# A nanobody against a Phaeodactylibacter DUF3298/DUF4163 protein

The target is a DUF3298 and DUF4163 domain-containing protein from Phaeodactylibacter sp.

Target sequence: MNNNRIIFFLLALAFAVGCRPGNKGNQETETQDGQEETPALAFEQQSFSRQSASCEQDSSHCAQVEADYPLAVAGPEEAVRRINDTLNAYLRVSLAVFSPTPEDIPASLDEVASDFLEEYEAIRAEEEDMAGSWGVDLDGEVLYQSDALASIRFSTFSYAGGAHPNSFDYLINFDARTGEVLRLADLVSDTARLKELAEVAFREAREMGPDESLSEAGFFWDGPFALPENYAMTEDGLYLLYNPYEVAAYVMGPTEFSISREQLAGLLKSY

Starting nanobody, numbered sequentially along the chain: QVQLQESGGGLVQAGGSLRLSCAASGNIFDRRAMGWYRQAPGKEREFVAAIIRAGLQLYADSVKGRFTISRDNAKNTVYLQMNSLKPEDTAVYYCASRTFWYWGQGTQVTVSS

In silico complex, binder last:
Amino acid sequence: MNNNRIIFFLLALAFAVGCRPGNKGNQETETQDGQEETPALAFEQQSFSRQSASCEQDSSHCAQVEADYPLAVAGPEEAVRRINDTLNAYLRVSLAVFSPTPEDIPASLDEVASDFLEEYEAIRAEEEDMAGSWGVDLDGEVLYQSDALASIRFSTFSYAGGAHPNSFDYLINFDARTGEVLRLADLVSDTARLKELAEVAFREAREMGPDESLSEAGFFWDGPFALPENYAMTEDGLYLLYNPYEVAAYVMGPTEFSISREQLAGLLKSY
Amino acid sequence: QVQLQESGGGLVQAGGSLRLSCAASGNIFDRRAMGWYRQAPGKEREFVAAIIRAGLQLYADSVKGRFTISRDNAKNTVYLQMNSLKPEDTAVYYCASRTFWYWGQGTQVTVSS
Repeated sequence: MNNNRIIFFLLALAFAVGCRPGNKGNQETETQDGQEETPALAFEQQSFSRQSASCEQDSSHCAQVEADYPLAVAGPEEAVRRINDTLNAYLRVSLAVFSPTPEDIPASLDEVASDFLEEYEAIRAEEEDMAGSWGVDLDGEVLYQSDALASIRFSTFSYAGGAHPNSFDYLINFDARTGEVLRLADLVSDTARLKELAEVAFREAREMGPDESLSEAGFFWDGPFALPENYAMTEDGLYLLYNPYEVAAYVMGPTEFSISREQLAGLLKSY
Repeated sequence: QVQLQESGGGLVQAGGSLRLSCAASGNIFDRRAMGWYRQAPGKEREFVAAIIRAGLQLYADSVKGRFTISRDNAKNTVYLQMNSLKPEDTAVYYCASRTFWYWGQGTQVTVSS
């Protein structure tokens, strides 16, 4: 199974979600939200658990899908709706381990889980003496929350046989009042300057000197340094994450680091 | 940040057994899949076993049937029971969260012929 499919799907999904909000023709927030007592944004953990038919008879030949993740349960009405629509979409994409394209991902979490579990049972039916157990485990958390912003992490682990498991993190930043997804350009005023700071921090995280070739060290596939697809505002600053396979072979692993609020002084927008 | 500390390695003859332990600190042990990886001299680190939150155990083909992973959430501890050890199992064993990247300092296992 190719992990590049998951990366592409989530990037495309994020762009599609971003294209929706601009089609409303009027300032409905002006007409419906004139009160200063809007509830504060709040999250509660949800759980989801499904297992294959074989688990009841033999836990050593079993497939399971597990997820524990936050949803917004209080806050401005439109923000709660937008945040939860986005989180549910990321949840389905994260658990859709075998879906070949984004348009093939089922709209229901039960069906997404069933695809994984039924594939296990189909393989087991053909190769009875080779089937071990399979698992998908998603852990979601609110990384950081302020009056202006909420940052969510979905961390997914999966194993469906083969040489090694897979893991992938999504980091999503929300405007706490509107529920809109915040991109780097919404968080910092100068992304070119951010890129300069990020390359220094990347090199430090990977124990590289300023003049060492990134491509010779196995990073960025002969291309130039690029900012990661996943990032989050946190209490300490801007957290940046490159997933496995994003900029290097699997054995190199993810790269992660933070740029402190002090280092970002003058660059951070008002979030 | 999760801190991971492995113990229980040592020298053992082929056919013998060892039990490895991994003490985890941090506030999210019981919400994460945990695993064991190993690295032999001159080789890449390889997956051995994982256990997900619900207790499902996952194994690489090379250790299935011989090794058992378990967890004790009350003690924030993951175990690897290794039976029927072979010289090919000689390696430094690492406890890990999120696969290769959040692991301890490792514990040496040496299996003599």

All structures here are computed, and each effect reflects a prediction model's scoring of the interface rather than a measurement.

## Step 1: Leu56Asn and Tyr59Gln

Together, Leu56Asn and Tyr59Gln in CDR2 are predicted to be damaging, so the starting design remains the parent sequence. Leu56 lies against the target's Cys62, Gln64 and Ser133, whereas the polar asparagine keeps only Gln64. Gln59 loses the backbone hydrogen bond that Tyr59 makes to target Tyr159. Either substitution could account for the decline.

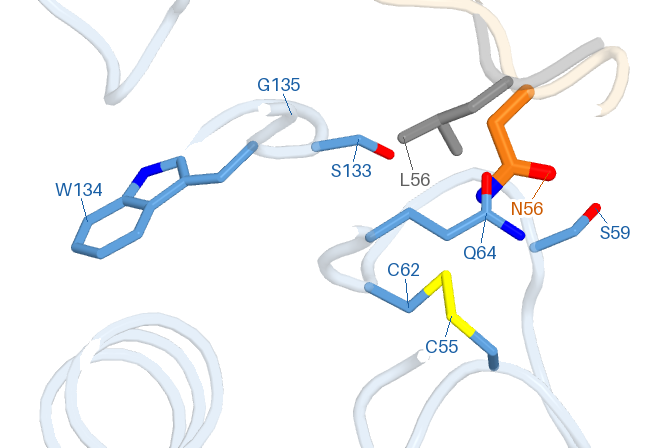
Leu56Asn near target Cys62, Gln64 and Ser133, with the old side chain gray, the new one orange and target residues blue. The close-ups each come from a single predicted structure, whose polar contacts are dashed; some don't hold up in repeat predictions, and the text doesn't count them.

## Step 2: Ala50Met

Ala50Met in CDR2 is expected to reduce affinity and is dropped. Both side chains rest on the target's Phe157, and the nanobody even gains packing elsewhere, so the contacts offer no clear explanation. Perhaps the space beside that ring suits a methyl group better than a long side chain.

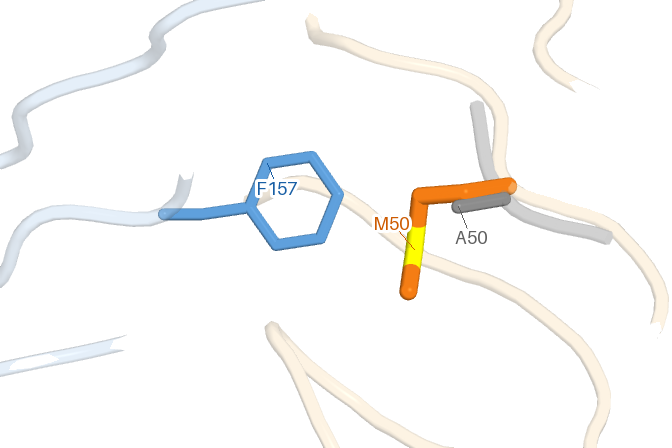
Ala50Met beside target Phe157.

## Step 3: Ala50Leu and Arg98Gln

The combination of Ala50Leu and Arg98Gln is inferior by the score and is not kept. Leu50 meets target Pro165 in place of Phe157. In CDR3, Arg98 gives up its salt bridge with target Asp169, and the neutral glutamine settles against Phe157. Both added bulk at 50 and the lost charge pair are plausible causes.

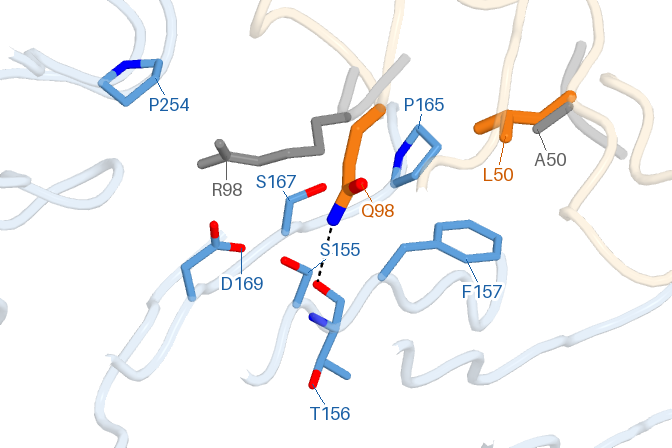
Ala50Leu and Arg98Gln among target Phe157, Pro165 and Asp169.

## Step 4: Arg53Gly

With Arg53Gly in CDR2, the nanobody is predicted to bind much more tightly, and this becomes the parent sequence. The salt bridge from Arg53 to target Asp137 disappears, and glycine only grazes that residue and Glu66.

The gains are among its neighbors. Binder Ile52 now reaches target Gly135, and the Ala54 backbone hydrogen-bonds to Glu66. In CDR1, Arg32 exchanges target Glu141 for Asp68 and escapes the like charge of Arg153. Removing the side chain probably lets the loops seat better, which outweighs the lost salt bridge.

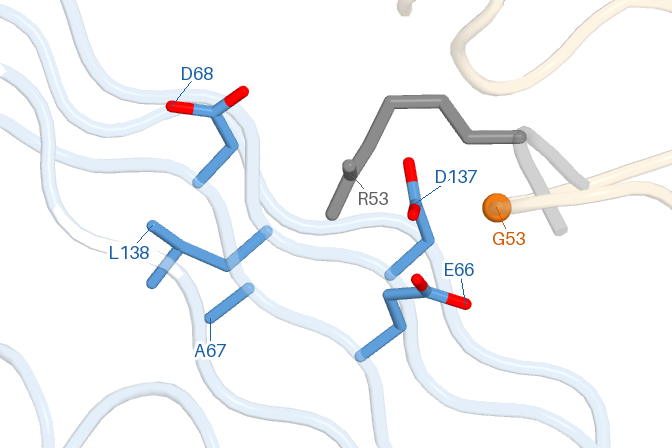
Arg53Gly near target Glu66, Asp68 and Asp137.

## Step 5: Asp30Lys and Arg98Gln

Asp30Lys with Arg98Gln is predicted to be tolerated, with no gain, and the parent sequence stands. Asp30 in CDR1 sits close to the like-charged target Asp139, but lysine finds no stable partner there. In this parent sequence Arg98 simply leans on target Ser155, so glutamine, which shifts to Phe157, has no salt bridge to forfeit.

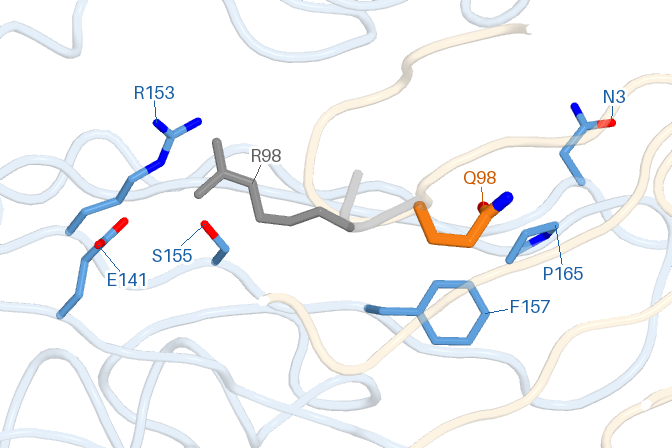
Arg98Gln near target Ser155 and Phe157.

## Step 6: Ala50Phe and Leu56Arg

A nanobody carrying Ala50Phe and Leu56Arg is far less likely to bind, by the model, and is discarded. The parent sequence has Ala50 against target Phe157 and Leu56 against Cys62 and Gln64. The variant cannot be placed reliably, so its contacts are unknown. Crowding at 50 would fit the earlier steps, although the new charge at 56 may also contribute.

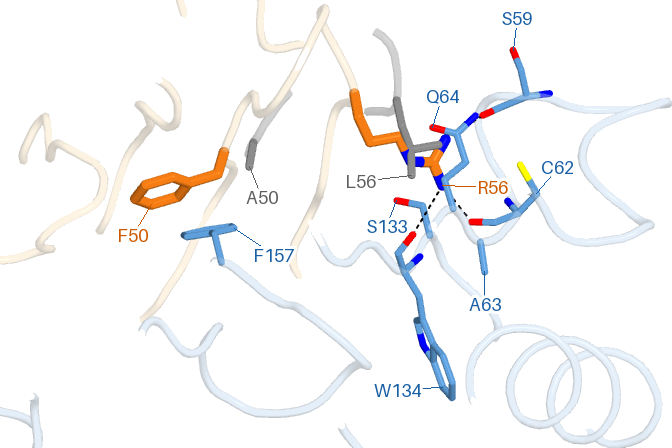
Ala50Phe and Leu56Arg with target Cys62, Gln64 and Phe157.

## Step 7: Gly53Phe

Gly53Phe is predicted to bind more weakly, so glycine stays. The ring only brushes target Asp137. Despite some new contacts elsewhere, the nanobody loses those that came with glycine: Arg32 to target Asp68, Ile52 to Gly135 and Ala54 to Glu66. Since arginine and phenylalanine both trail glycine, the position seems to need small size or backbone freedom.

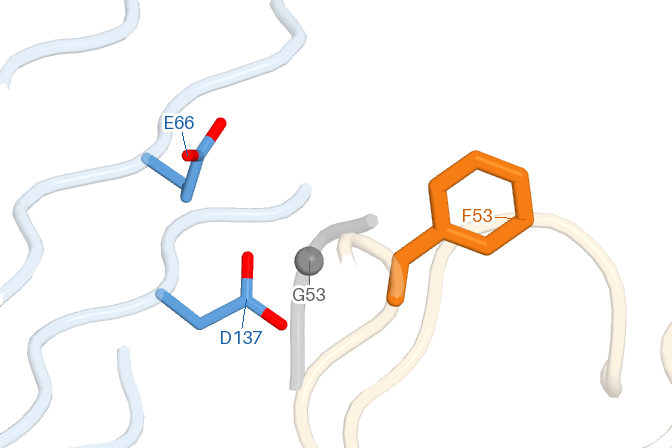
Gly53Phe beside target Glu66 and Asp137.

## Step 8: Ile28Lys and Ala54Ser

Ile28Lys and Ala54Ser leave predicted affinity about level and are not adopted. Ile28 in CDR1 has no regular partner, while lysine forms a salt bridge with target Asp139. Ser54 hydrogen-bonds to target Gln64 and packs against Glu66, replacing alanine's backbone bond. Meanwhile binder Arg31 takes over target Asp68 from Arg32, so the charges appear to trade partners without net benefit.

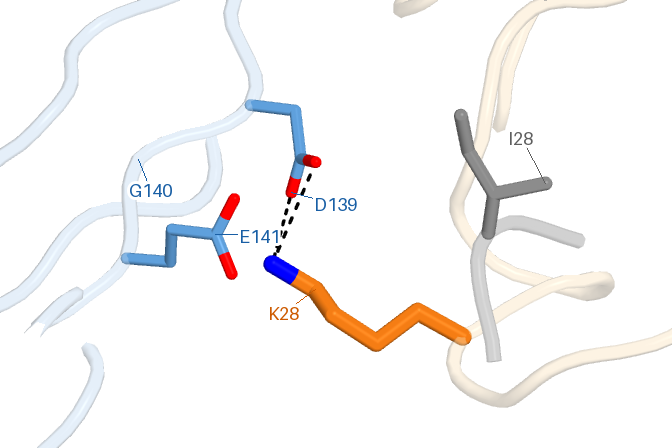
Ile28Lys near target Asp139 and Glu141, with the old binder laid onto the new pose.

## Step 9: Ile52Arg and Tyr102Thr

Pairing Ile52Arg with Tyr102Thr is predicted to be highly damaging, and neither is retained. Ile52 in CDR2 spans the target's Gly135, Asp137 and Phe157. Arginine forms salt bridges with Asp137 and Asp139 but abandons the glycine and the aromatic ring, and the nanobody shifts on the target. In CDR3, Thr102 loses tyrosine's hydrogen bond to target Glu256. The new charge pairs seem a poor exchange for these combined losses.

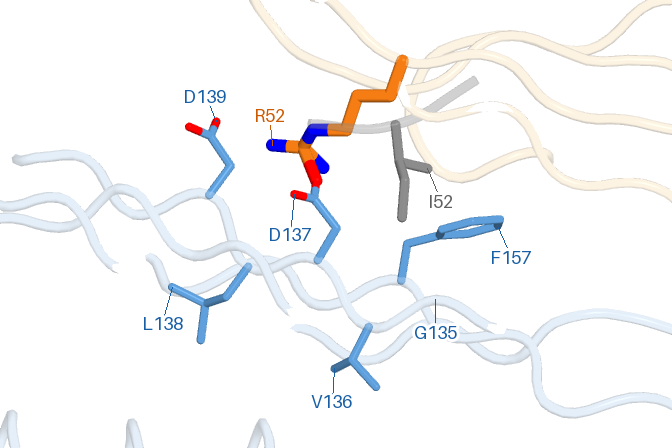
Ile52Arg among target Gly135, Asp137, Asp139 and Phe157.

## Step 10: Ala54Lys

Ala54Lys is inferior by the score and is set aside. One might expect lysine to pair with target Glu66, but it makes only glancing contact, and alanine's backbone hydrogen bond is lost. The tolerated serine variant also lacks that bond but has replacement contacts, which suggests that a small residue fits this turn better.

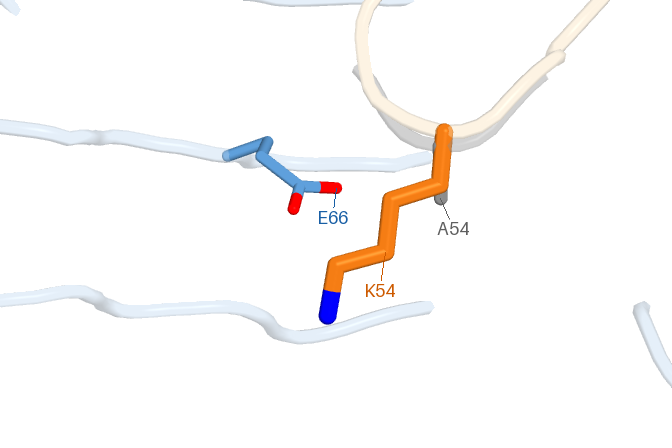
Ala54Lys beside target Glu66.

## Step 11: Arg98Lys and Phe100Leu

Arg98Lys and Phe100Leu in CDR3 are predicted to be neutral together, leaving the parent sequence in place. Lys98 moves from target Ser155 to Phe157. Phe100 packs against target Phe157 and Pro165, whereas leucine merely skims Glu256. That aromatic packing may be dispensable, or the lysine may compensate for it.

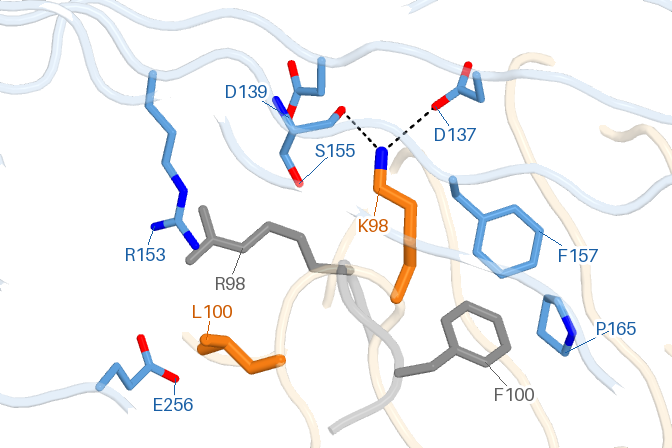
Arg98Lys and Phe100Leu near target Ser155, Phe157, Pro165 and Glu256.

## Step 12: Tyr59Trp

Tyr59Trp in CDR2 is expected to reduce affinity sharply, so tyrosine stays. Tyr59 makes only light contact with target Tyr159 here, while the larger indole lies against Ser60. Binder Arg32 also loses target Asp68, but that happens in tolerated variants too. The contacts do not explain so large an effect.

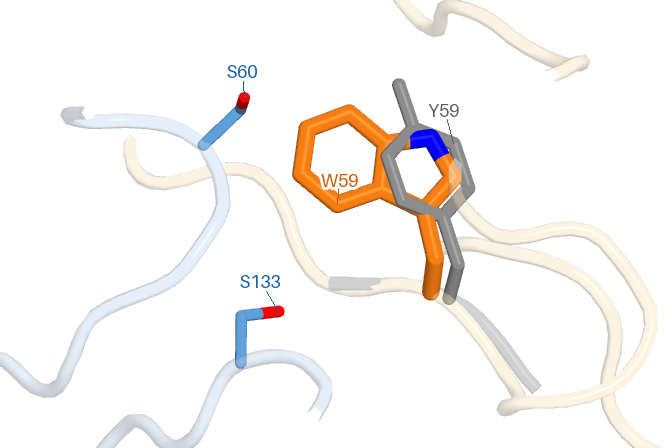
Tyr59Trp near target Ser60 and Ser133.

## Step 13: Arg32His

By the model, Arg32His makes the nanobody less likely to bind, and it is not carried forward. Arg32 reaches from CDR1 to form salt bridges with target Asp68 and Asp139. Histidine, shorter and mostly uncharged, offers only a hydrogen bond to Asp139. This acidic patch appears to prefer a long, positive side chain.

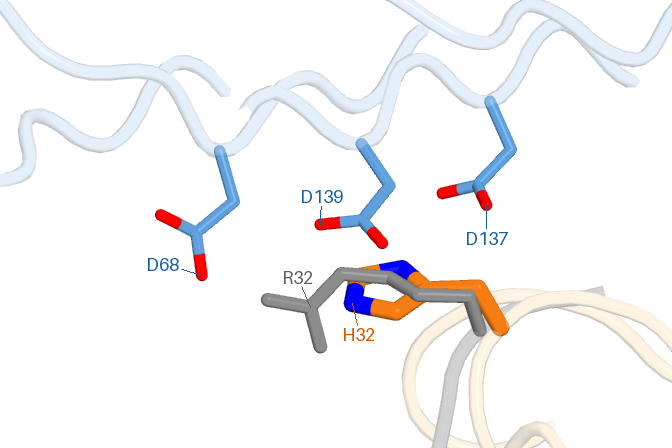
Arg32His near target Asp68, Asp137 and Asp139.

## Step 14: Ile28Pro and Phe100Glu

Ile28Pro with Phe100Glu is about equal to the parent sequence by the score and does not replace it. Neither residue at 28 engages the target consistently. Glu100 leaves phenylalanine's partners, target Phe157 and Pro165, to pack against and hydrogen-bond with Tyr250. Again, position 100 seems able to do without a ring.

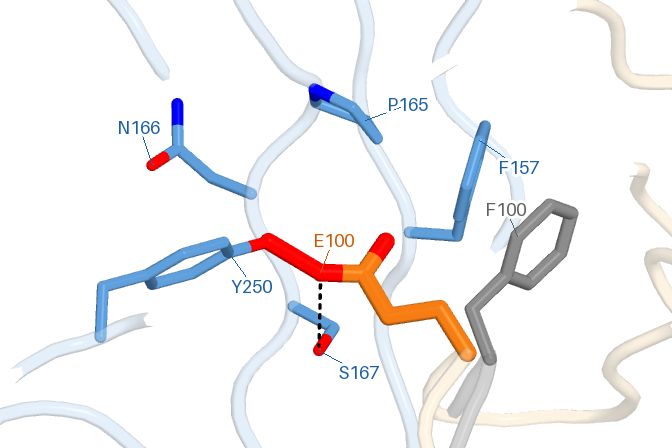
Phe100Glu among target Phe157, Pro165 and Tyr250.

## Step 15: Leu58Ile and Tyr102Val

The variant with Leu58Ile and Tyr102Val is predicted to bind more weakly and is dropped. In CDR2, isoleucine keeps leucine's contacts with target Ser133, Phe157 and Tyr159 but loses Trp134 and Gly135, perhaps because it branches closer to the backbone. Val102 cannot hydrogen-bond to target Glu256. That bond is also lost in step 9, although neither step isolates its value.

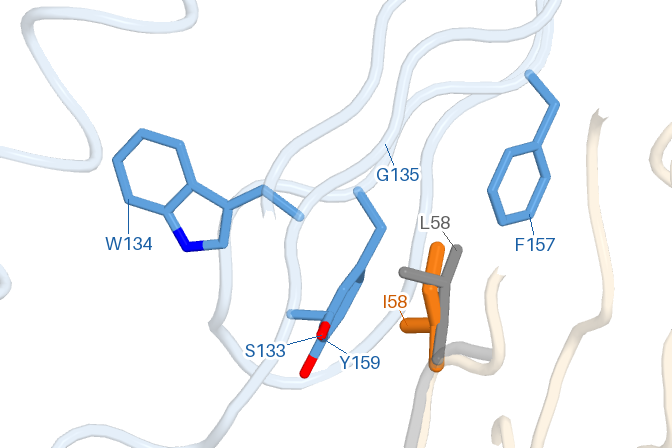
Leu58Ile against target Ser133, Trp134, Gly135, Phe157 and Tyr159.

## Step 16: Phe29His and Trp101Arg

Phe29His and Trp101Arg together are expected to enhance affinity, and both enter the parent sequence. Phe29 in CDR1 has no lasting target contact, while histidine hydrogen-bonds to target Asp139 and packs against it and Glu141.

In CDR3, Trp101 lies across target Tyr250, Val251, Gly253 and Pro254. Arginine keeps Pro254 and adds salt bridges to Asp169 and Glu256 and a hydrogen bond to Tyr239, despite approaching the positive Arg153. Binder Asp30 now pairs with that target arginine. Both substitutions bring polar groups to acidic surfaces, and either could drive the gain.

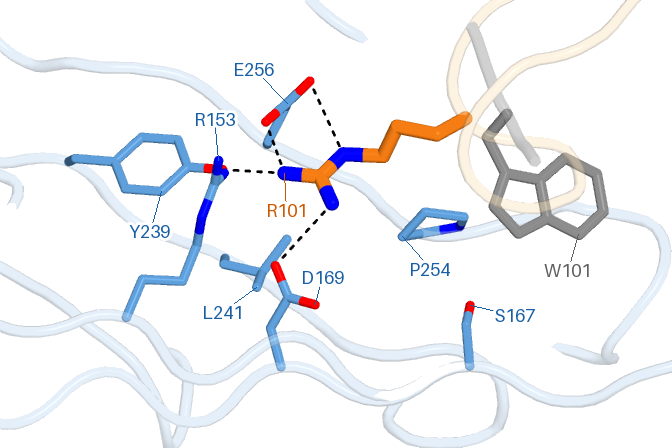
Trp101Arg among target Arg153, Asp169, Tyr239, Pro254 and Glu256.

## Step 17: Thr99Gly and Phe100Glu

Thr99Gly with Phe100Glu is predicted to be advantageous and gives a new parent sequence. Thr99 packs against target Phe157, which glycine hardly contacts. Phe100 already rests on target Tyr250 in this background, and glutamate keeps that packing while adding a hydrogen bond. Glycine may free CDR3 to position the glutamate, but neither substitution is tested alone.

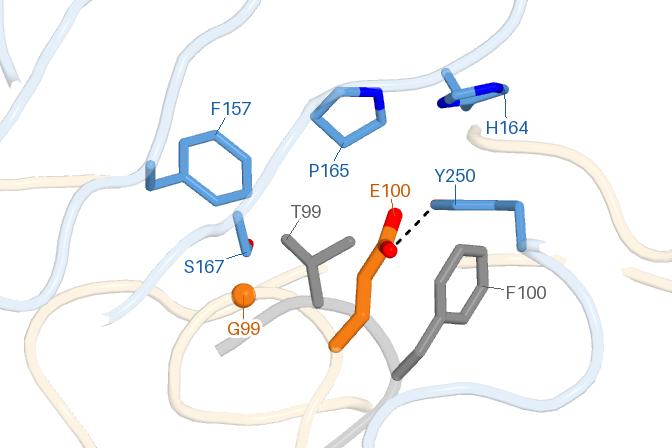
Thr99Gly and Phe100Glu near target Phe157, Ser167 and Tyr250.

## What the predictions favor at this target

The best design comes from step 17. It carries Phe29His, Arg53Gly, Thr99Gly, Phe100Glu and Trp101Arg, has a confidently modelled interface, and is predicted to bind much more tightly than the starting nanobody.

Final sequence: QVQLQESGGGLVQAGGSLRLSCAASGNIHDRRAMGWYRQAPGKEREFVAAIIGAGLQLYADSVKGRFTISRDNAKNTVYLQMNSLKPEDTAVYYCASRGERYWGQGTQVTVSS

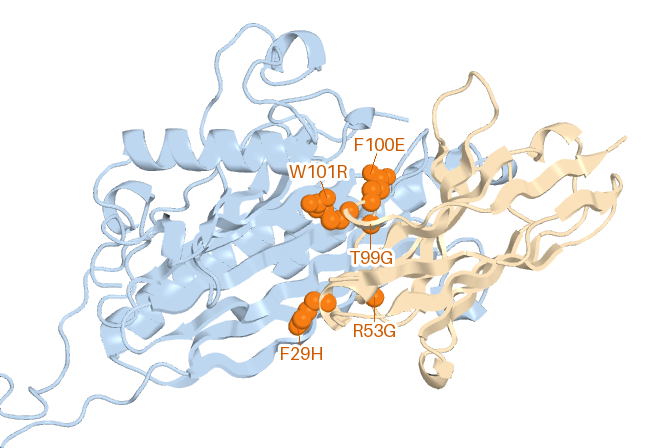
The final complex, with the target pale blue, the binder pale orange and side chains that differ from the start as orange spheres.

The predictions favor a close-fitting, largely nonpolar center. Binder Ala33, Ala50 and Ile52 cover target Phe157, while Tyr37, Phe47 and Leu58 pack around Tyr159 and Pro165, and Leu56 rests on Gln64. Small residues are preferred at binder positions 50 and 54, and glycine at 53 gives the clearest single gain.

Around that center, the model favors polar side chains matched to their partners. In CDR1, His29 meets target Asp139, Asp30 pairs with Arg153, and Arg32 serves the acidic patch, now through Asp137. In CDR3, Glu100 next to Gly99 bonds to target Tyr250, while Arg101 and Tyr102 converge on Glu256. Binder positions 28 and 98 appear more permissive.

The changes to avoid are bulk at binder positions 50, 53 and 54, tryptophan at 59 and histidine at 32. Replacing Ile52, Leu56, Leu58 or Tyr102 also looks unfavorable, though the evidence comes only from paired substitutions. An extra salt bridge is no reason in itself to expect tighter binding, especially if it costs the packing around the target's Phe157.